The target is a sensory transduction regulator from Caloramator, possibly a single domain of it: MEIDAKALVLMKRENGVLQEELGSYEIEEGLNLVYKAYVEDGKVYLFLTTKDDVTDEEFTQIYDMYDIEKYSQMGYKVEEIDDEYNPMWCVELDFVDDHEEMQERLNDVILFHNDEMNRIYEEIR

The starting nanobody, numbered sequentially rather than by an antibody scheme: DVQLQASGGGSVQAGGSLRLSCVASQNIDSLAIVGWYRQVPGSQRERVALILFNGIIYAGSVEGRFTISRDNAKNSIYLQMNNLKPEDSAVYYCRAKRKDSYWGQGTQVTVSS

Predicted complex (target, then binder):
């Protein structure tokens, strides 16, 4: 039984150092696309990437096709992360103490990312 | 604030159908997320169906049996539930989100064997 395989743990980070666990949240789908996540200064930083290594051509195609503007419609900031081997995005959310609300916000973002990656892969692979 | 009013719940025998409705107090055209969730007492609320921009996502347990839709002209979100099973019994909540989430007050669905 892989109980932790479906959970995303948010750790508090101060000055680059992880401190205590702030919560553990069930992620319905797409947890394998999460590279890392932490909370700093009341903000969740959620790093999302691809499921596998991509070619140089795919790298460019994925960034071009990814509908980054949808994040602002959900009320979130997003940044493309340069200097990584595979495409990567950092989504910034407010951290909220309400466990159910925090979990729903995390799932909203990860589900969007998973759906977007599936759409793109269907087109380019 | 967006207020959501859920309705359409009730009691049915297994194999039956129900249609849930959720009416919003304001225009829902620009909402990023609309959906239906359900909760059994003592458990966490679970996602049933979601419209996420142009995508529709179903929980695996309801795929093929439930259909989510929205009617922007009526500010309404619907859940058509077919081939209902006892395990579908729950309080069903509608949800709408721009930045914040807004939740309906729930409508009880009870499926008897």
């Amino acid at each position: 039984m892989e109980i932790d395989a479906k959970a995303l743990v948010l750790m508090k980070r101060e000055n680059g150092v992880l401190q205590e666990e702030l919560g553990s949240y069930e992620i319905e789908e797409g947890l394998n696309l999460v590279y890392k996540a932490y909370v700093e200064d009341g903000k969740v930083y959620l790093f999302l990437t691809t499921k596998d290594d991509v070619t140089d051509e795919e790298f460019t195609q994925i960034y071009d096709m990814y509908d980054i503007e949808k994040y602002s419609q959900m009320g979130y900031k997003v940044e493309e992360i340069d200097d990584e081997y595979n495409p990567m995005w950092c989504v910034e959310l407010d951290f909220v103490d309400d466990h159910e609300e925090m979990q729903e916000r995390l799932n909203d973002v990860i589900l969007f990312h998973n759906d977007e990656m599936n759409r793109i892969y269907e087109e380019i692979r | 604030d967006v207020q959501l009013q859920a309705s359409g719940g009730g009691s049915v025998q297994a194999g039956g159908s129900l249609r849930l409705s959720c009416v919003a107090s304001q225009n829902i055209d620009s909402l990023a997320i609309v959906g239906w969730y359900r909760q059994v007492p003592g458990s966490q609320r679970e996602r049933v169906a979601l419209i996420l921009f142009n995508g529709i996502i179903y929980a695996g347990s309801v795929e093929g049996r439930f259909t989510i839709s929205r009617d922007n002209a009526k500010n309404s979100i619907y859940l058509q539930m077919n081939n209902l099973k006892p395990e579908d019994s729950a309080v069903y909540y509608c949800r709408a989100k721009r930045k914040d989430s807004y939740w309906g007050q729930g409508t009880q669905v009870t499926v008897s064997s």

All structures and changes in binding described here are predictions, with no measurement behind them.

Trial 1, F53D, ranks far lower than the starting design, which serves as the template until a variant outranks it. The binder's Phe53, in CDR2, rests against target Lys70, Gln73, Met74 and Phe112. The variant cannot be placed reliably, but a short, charged aspartate is presumably a poor substitute for a ring covering methionine and phenylalanine.

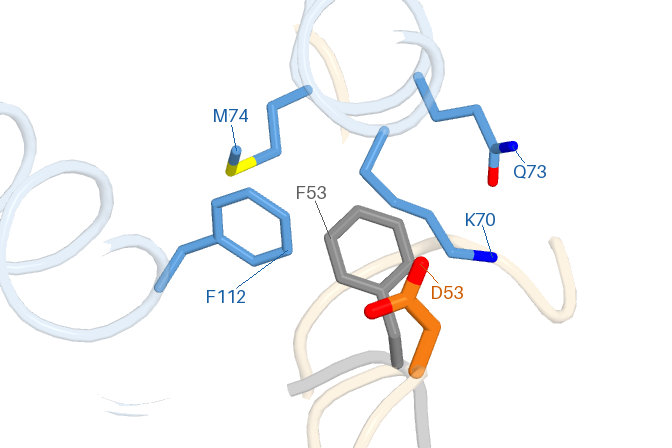
F53D overlaid on the template's pose, with the old side chain gray, the new one orange, and target Lys70, Gln73, Met74 and Phe112 blue. In every panel, a dashed line is a polar contact in that particular model; a bond that most other predictions lack is treated as absent in the text.

Trial 2 makes the neighboring replacement L52N and also ranks far lower. Leu52 sits against target Leu111 and Phe112, a hydrophobic patch on a helix. No dependable pose emerges for the variant, though burying a polar amide there would probably be costly.

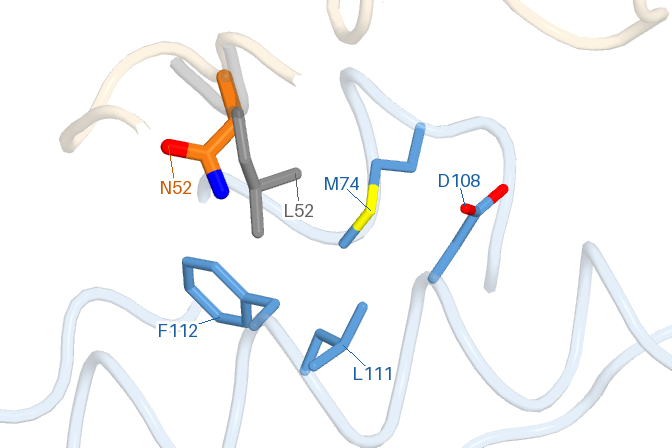
L52N overlaid on the template's pose, near target Leu111 and Phe112.

In trial 3, F53L ranks far lower. Leucine keeps the position nonpolar, so hydrophobicity alone seems insufficient. The ring's reach toward target Met74 and Phe112 may matter, but the variant's placement is too uncertain to tell.

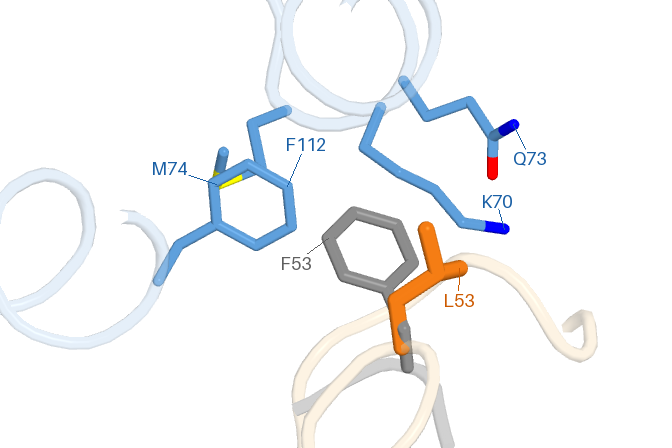
F53L overlaid on the template's pose, near target Met74 and Phe112.

L52R, in trial 4, ranks far lower, again without a trustworthy pose. Target Asp108 and Asp115 are nearby, but any attraction to them apparently fails to offset putting a long, charged side chain over Leu111 and Phe112.

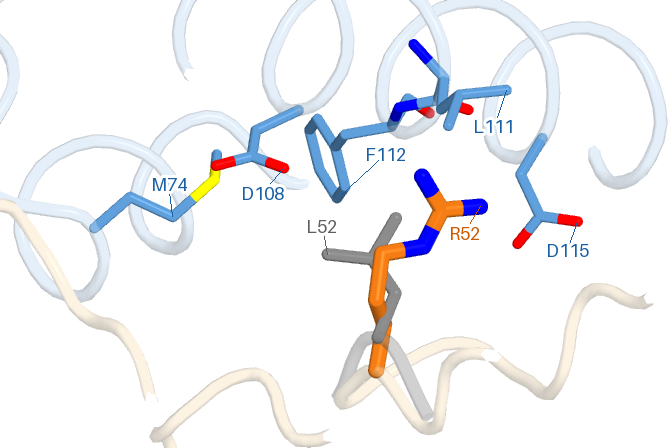
L52R overlaid on the template's pose, near target Asp108, Leu111, Phe112 and Asp115.

Trial 5 brings L31F in CDR1, which ranks higher and becomes the template. Neither leucine nor phenylalanine here touches the target consistently, and the binder's Ala32 loses its packing against target Met74. The contacts do not explain the gain.

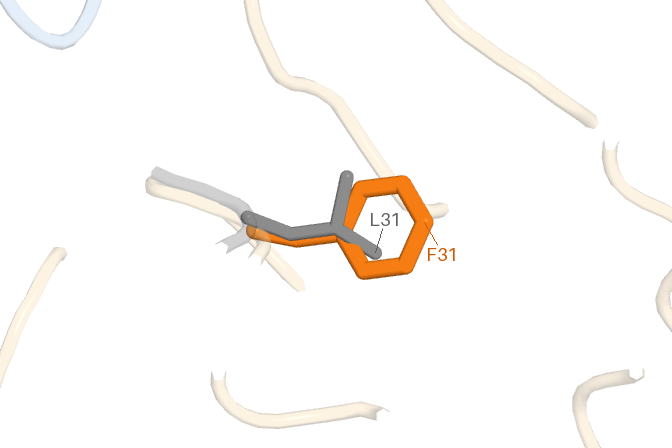
L31F, with no target residue close enough to draw.

With K97L in CDR3, trial 6 ranks lower. Lys97 hydrogen-bonds to target Tyr76 and lies against Asp108, while leucine keeps only the Asp108 contact. The binder's Arg45 also loses its salt bridge to target Glu100, and Phe53 its contact with target Met74. These losses may outweigh the gains, which include hydrogen bonds from the binder's Asn54.

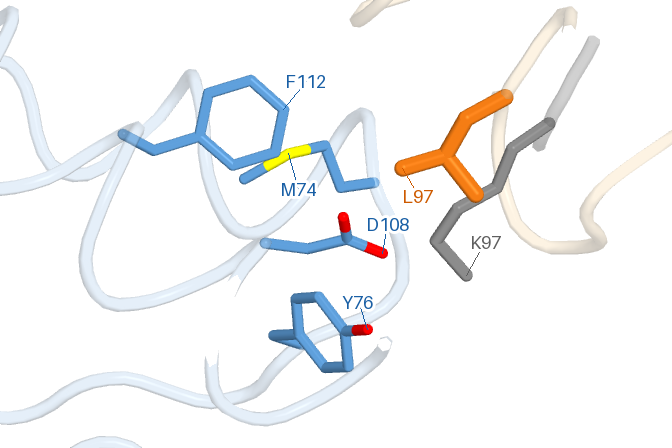
K97L beside target Met74, Tyr76 and Asp108.

Trial 7, I57H in CDR2, ranks far higher and joins L31F in the template. Isoleucine simply leans on target Leu111, whereas histidine keeps that contact and adds a hydrogen bond to Asp115. A compact polar ring plausibly suits this border between hydrophobic and acidic surface. Framework changes may contribute too: the binder's Tyr37 gains packing and a hydrogen bond with target Glu104, and its Arg47 trades a salt bridge to target Glu28 for one to Glu104, although binder Trp103 loses contact there.

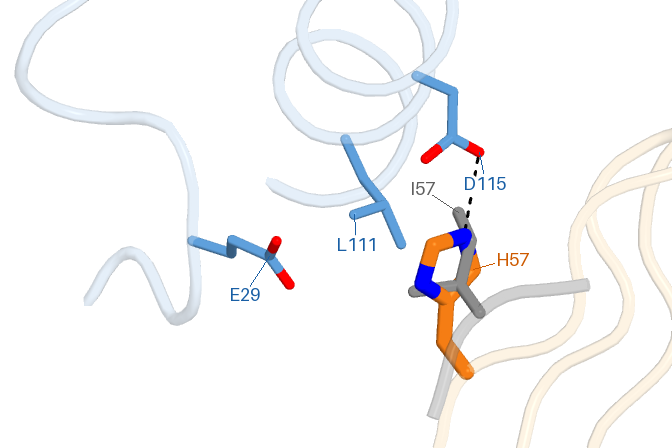
I57H beside target Glu29, Leu111 and Asp115.

Trial 8 repeats F53D on this template, and it ranks far lower. The aspartate forms a salt bridge with target Lys70, but gives up Gln73, Met74 and Phe112 and sits near the like-charged Asp67. The new ion pair seems unable to pay for lost packing and likely repulsion.

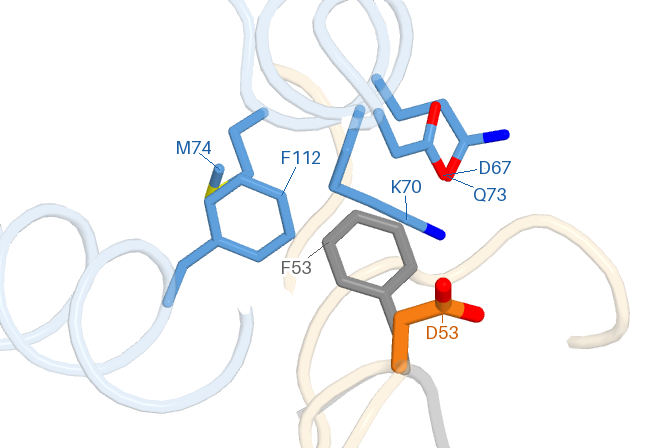
F53D among target Asp67, Lys70, Met74 and Phe112.

F53M ranks far lower in trial 9. Methionine still reaches target Lys70, Gln73 and Met74 but misses Phe112. Losing the contact between aromatic rings is a plausible cause, although contacts elsewhere also shift.

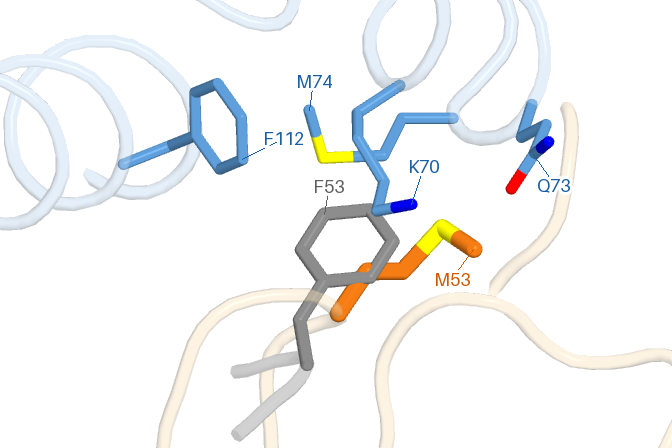
F53M among target Lys70, Gln73, Met74 and Phe112.

Trial 10, K97H, ranks about level with the template and is not kept. Histidine preserves the hydrogen bond that Lys97 now makes to the backbone of target Met74, lies against that residue, and hydrogen-bonds to Tyr76 in place of packing there. The binder's Ser101 and Trp103 gain hydrogen bonds to target Glu101, so extra contacts need not raise the rank.

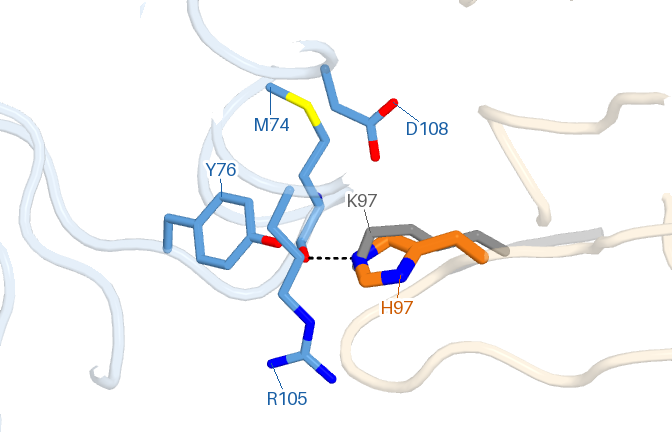
K97H beside target Met74, Tyr76, Arg105 and Asp108.

For H57Y, trial 11, the rank is far lower. Tyrosine retains both the contact with target Leu111 and the hydrogen bond to Asp115, and additionally presses against that aspartate. The longer side chain may fit less comfortably, but the contacts offer no clear explanation.

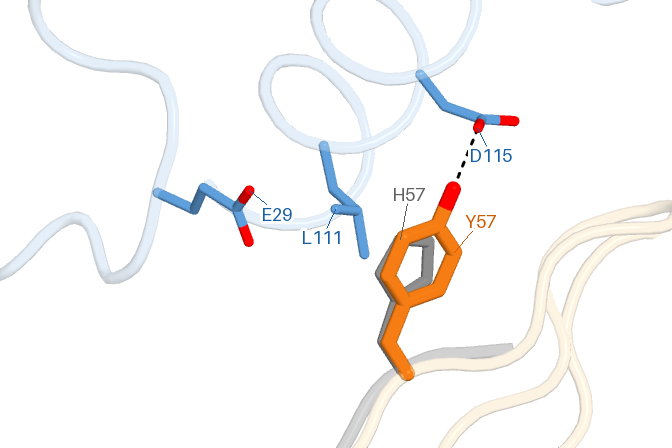
H57Y beside target Glu29, Leu111 and Asp115.

K97L returns in trial 12 and ranks about the same, so lysine stays. Leucine exchanges the hydrogen bond to target Met74's backbone and the contact with Tyr76 for packing against Met74. A new backbone hydrogen bond between binder Lys99 and target Gln73 may help compensate. Compared with trial 6, this shows how a replacement's effect can depend on the template.

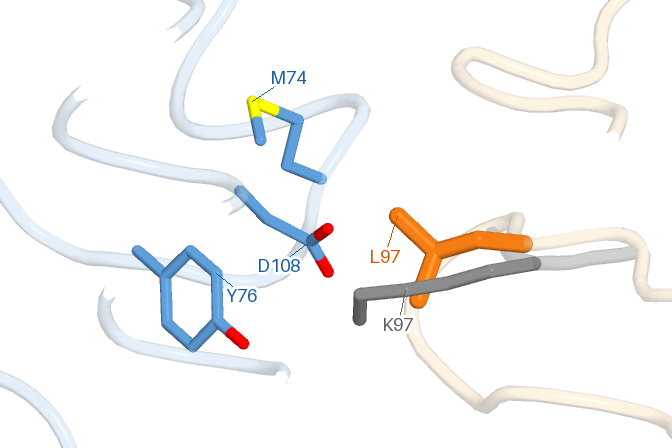
K97L beside target Met74, Tyr76 and Asp108.

Trial 13 revisits L52N, which ranks far lower. Asparagine hydrogen-bonds to target Asp115 but no longer covers Leu111 and Phe112. The binder's Leu50 picks up contact with target Leu111, yet neither addition appears to replace the lost nonpolar packing.

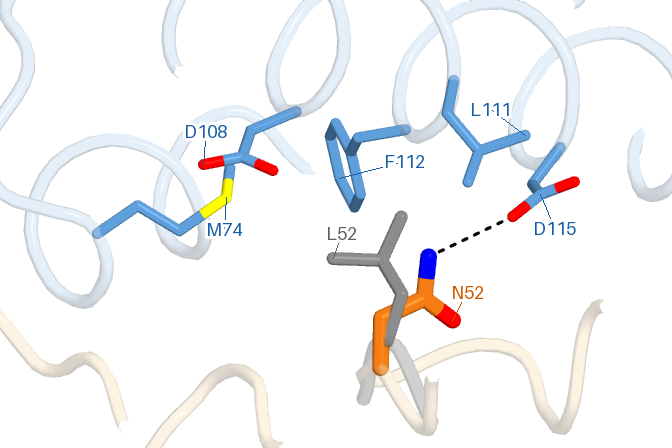
L52N near target Leu111, Phe112 and Asp115.

In trial 14, the CDR1 replacement A32Q ranks lower. Alanine only grazes target Met74, while glutamine extends to Gln73. Among other shifts, the binder's Lys97 stops packing against target Tyr76, so the added bulk may disturb the neighboring loop.

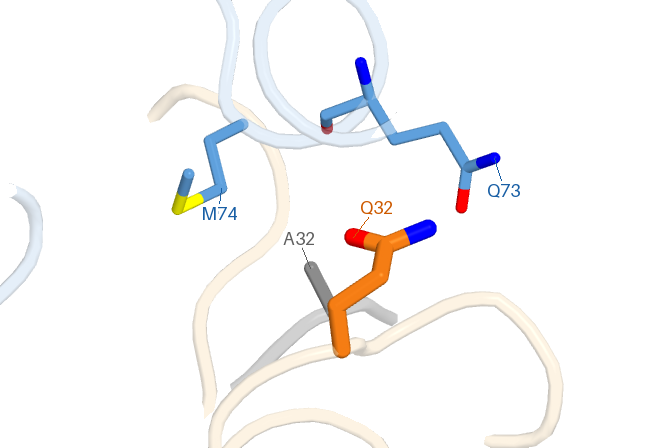
A32Q beside target Gln73 and Met74.

Trial 15, L52G, ranks far lower. With no side chain, the position loses its hold on target Leu111 and Phe112, and the binder's Tyr37 and Arg47 also let go of target Glu104. Glycine's flexibility could loosen CDR2 as well.

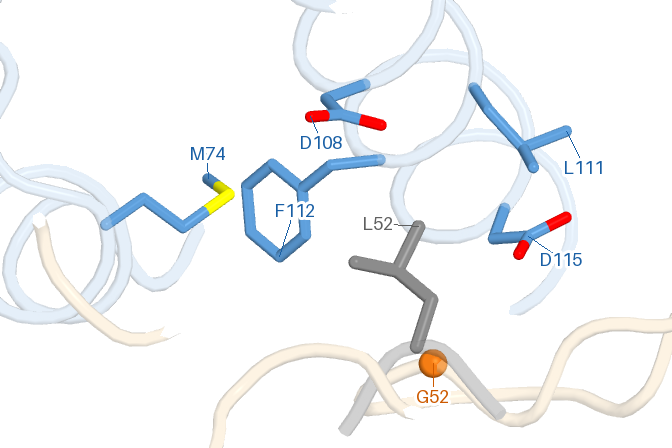
L52G near target Asp108, Leu111 and Phe112.

On the current template, F53L ranks far lower in trial 16. Leucine touches target Lys70 and Gln73 but falls short of Met74 and Phe112, the most hydrophobic part of the site. The binder's Ala32 and Ile33 gain contact with target Met74, apparently without making up the difference.

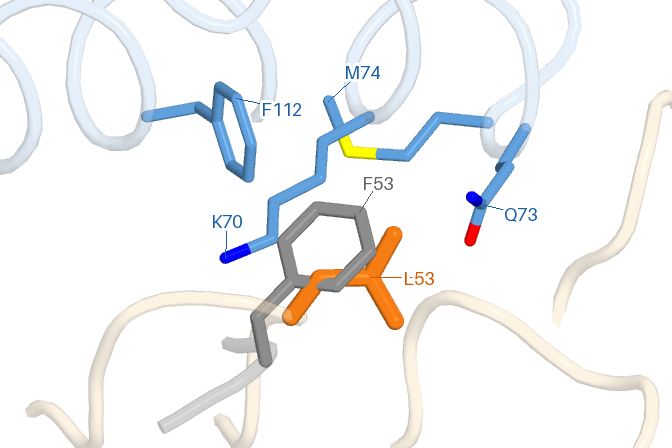
F53L among target Lys70, Gln73, Met74 and Phe112.

L52A, trial 17, likewise ranks far lower. Alanine merely brushes target Leu111 and Asp115, and the binder's Arg47 loses its salt bridges to target Glu104 and Asp108. Since alanine is nonpolar and less flexible than glycine, this suggests that the position needs hydrophobic bulk.

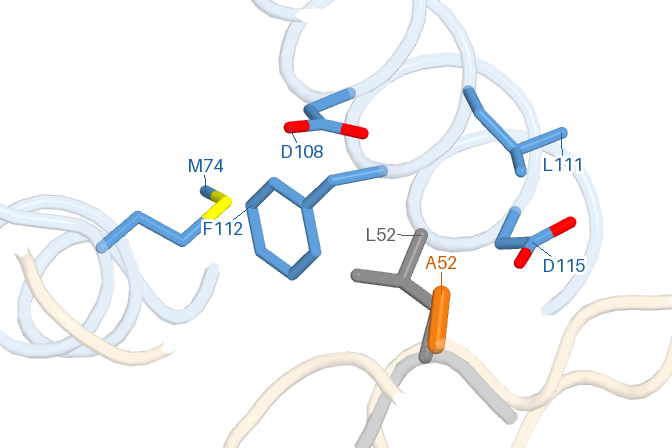
L52A near target Leu111, Phe112 and Asp115.

Trial 18 introduces G55V in CDR2, which ranks higher and is carried into the template. Glycine hardly meets target Asp115, whereas valine settles against it, with no contact changes elsewhere. Valine cannot pair with the charge, so the benefit probably comes from filling space beside the helix.

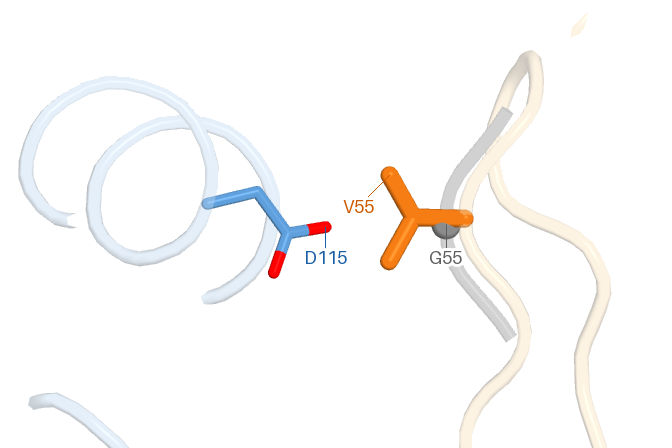
G55V beside target Asp115.

With Val55 in place, F53M ranks lower in trial 19, a smaller drop than before. Methionine now reaches target Lys70, Gln73, Met74 and Phe112, just as phenylalanine does, so the contacts alone do not account for the result. A flat, rigid ring may cover that surface better than a flexible chain.

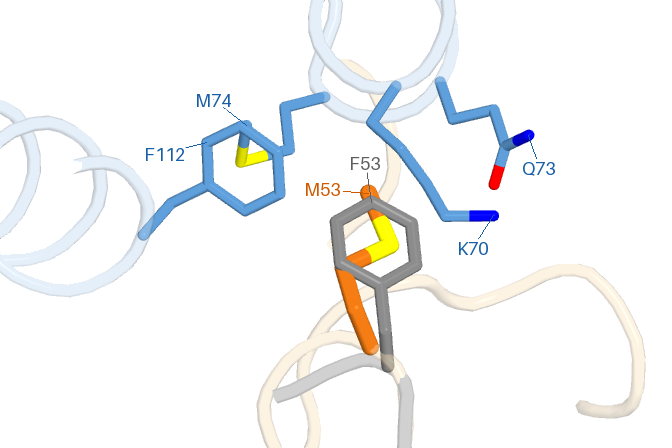
F53M among target Lys70, Gln73, Met74 and Phe112.

The best design overall is L31F/G55V/I57H, which ranks far higher than the start and has a confidently predicted interface: DVQLQASGGGSVQAGGSLRLSCVASQNIDSFAIVGWYRQVPGSQRERVALILFNVIHYAGSVEGRFTISRDNAKNSIYLQMNNLKPEDSAVYYCRAKRKDSYWGQGTQVTVSS

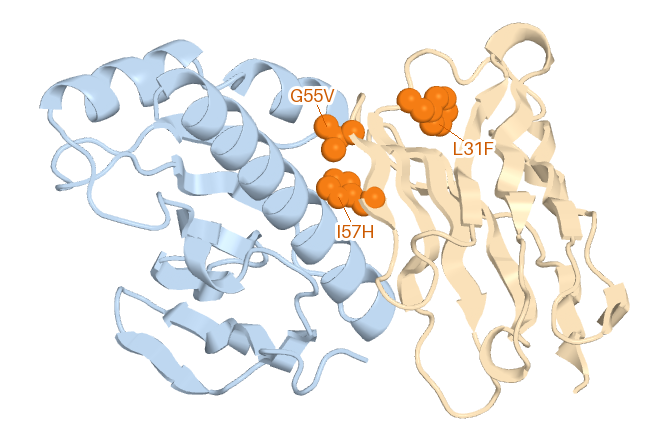
The final complex, with the target pale blue, the binder pale orange and the L31F/G55V/I57H side chains as orange spheres.

Against this target, the predictions favor a hydrophobic center in CDR2: Leu52 against target Leu111 and Phe112, and aromatic Phe53 across target Lys70, Gln73, Met74 and Phe112. Beside that center, they favor histidine at binder position 57, combining packing on target Leu111 with a hydrogen bond to Asp115, and valine at binder position 55 against the same aspartate. The binder's Phe31 is also preferred, for reasons the contacts leave open.

The target's acidic Glu104 and Asp108 are met in the model by the binder's Arg47 and Arg95, with its Tyr37 hydrogen-bonding to that glutamate. These look worth keeping, although no trial replaces them. Binder position 97 is more tolerant, with lysine, histidine and leucine ranking alike on the L31F/I57H template.

The predictions argue against small, polar or charged residues at binder position 52, giving up the ring at 53, tyrosine at 57 and glutamine at 32. In particular, they disfavor trading the central hydrophobic packing for a new hydrogen bond or salt bridge.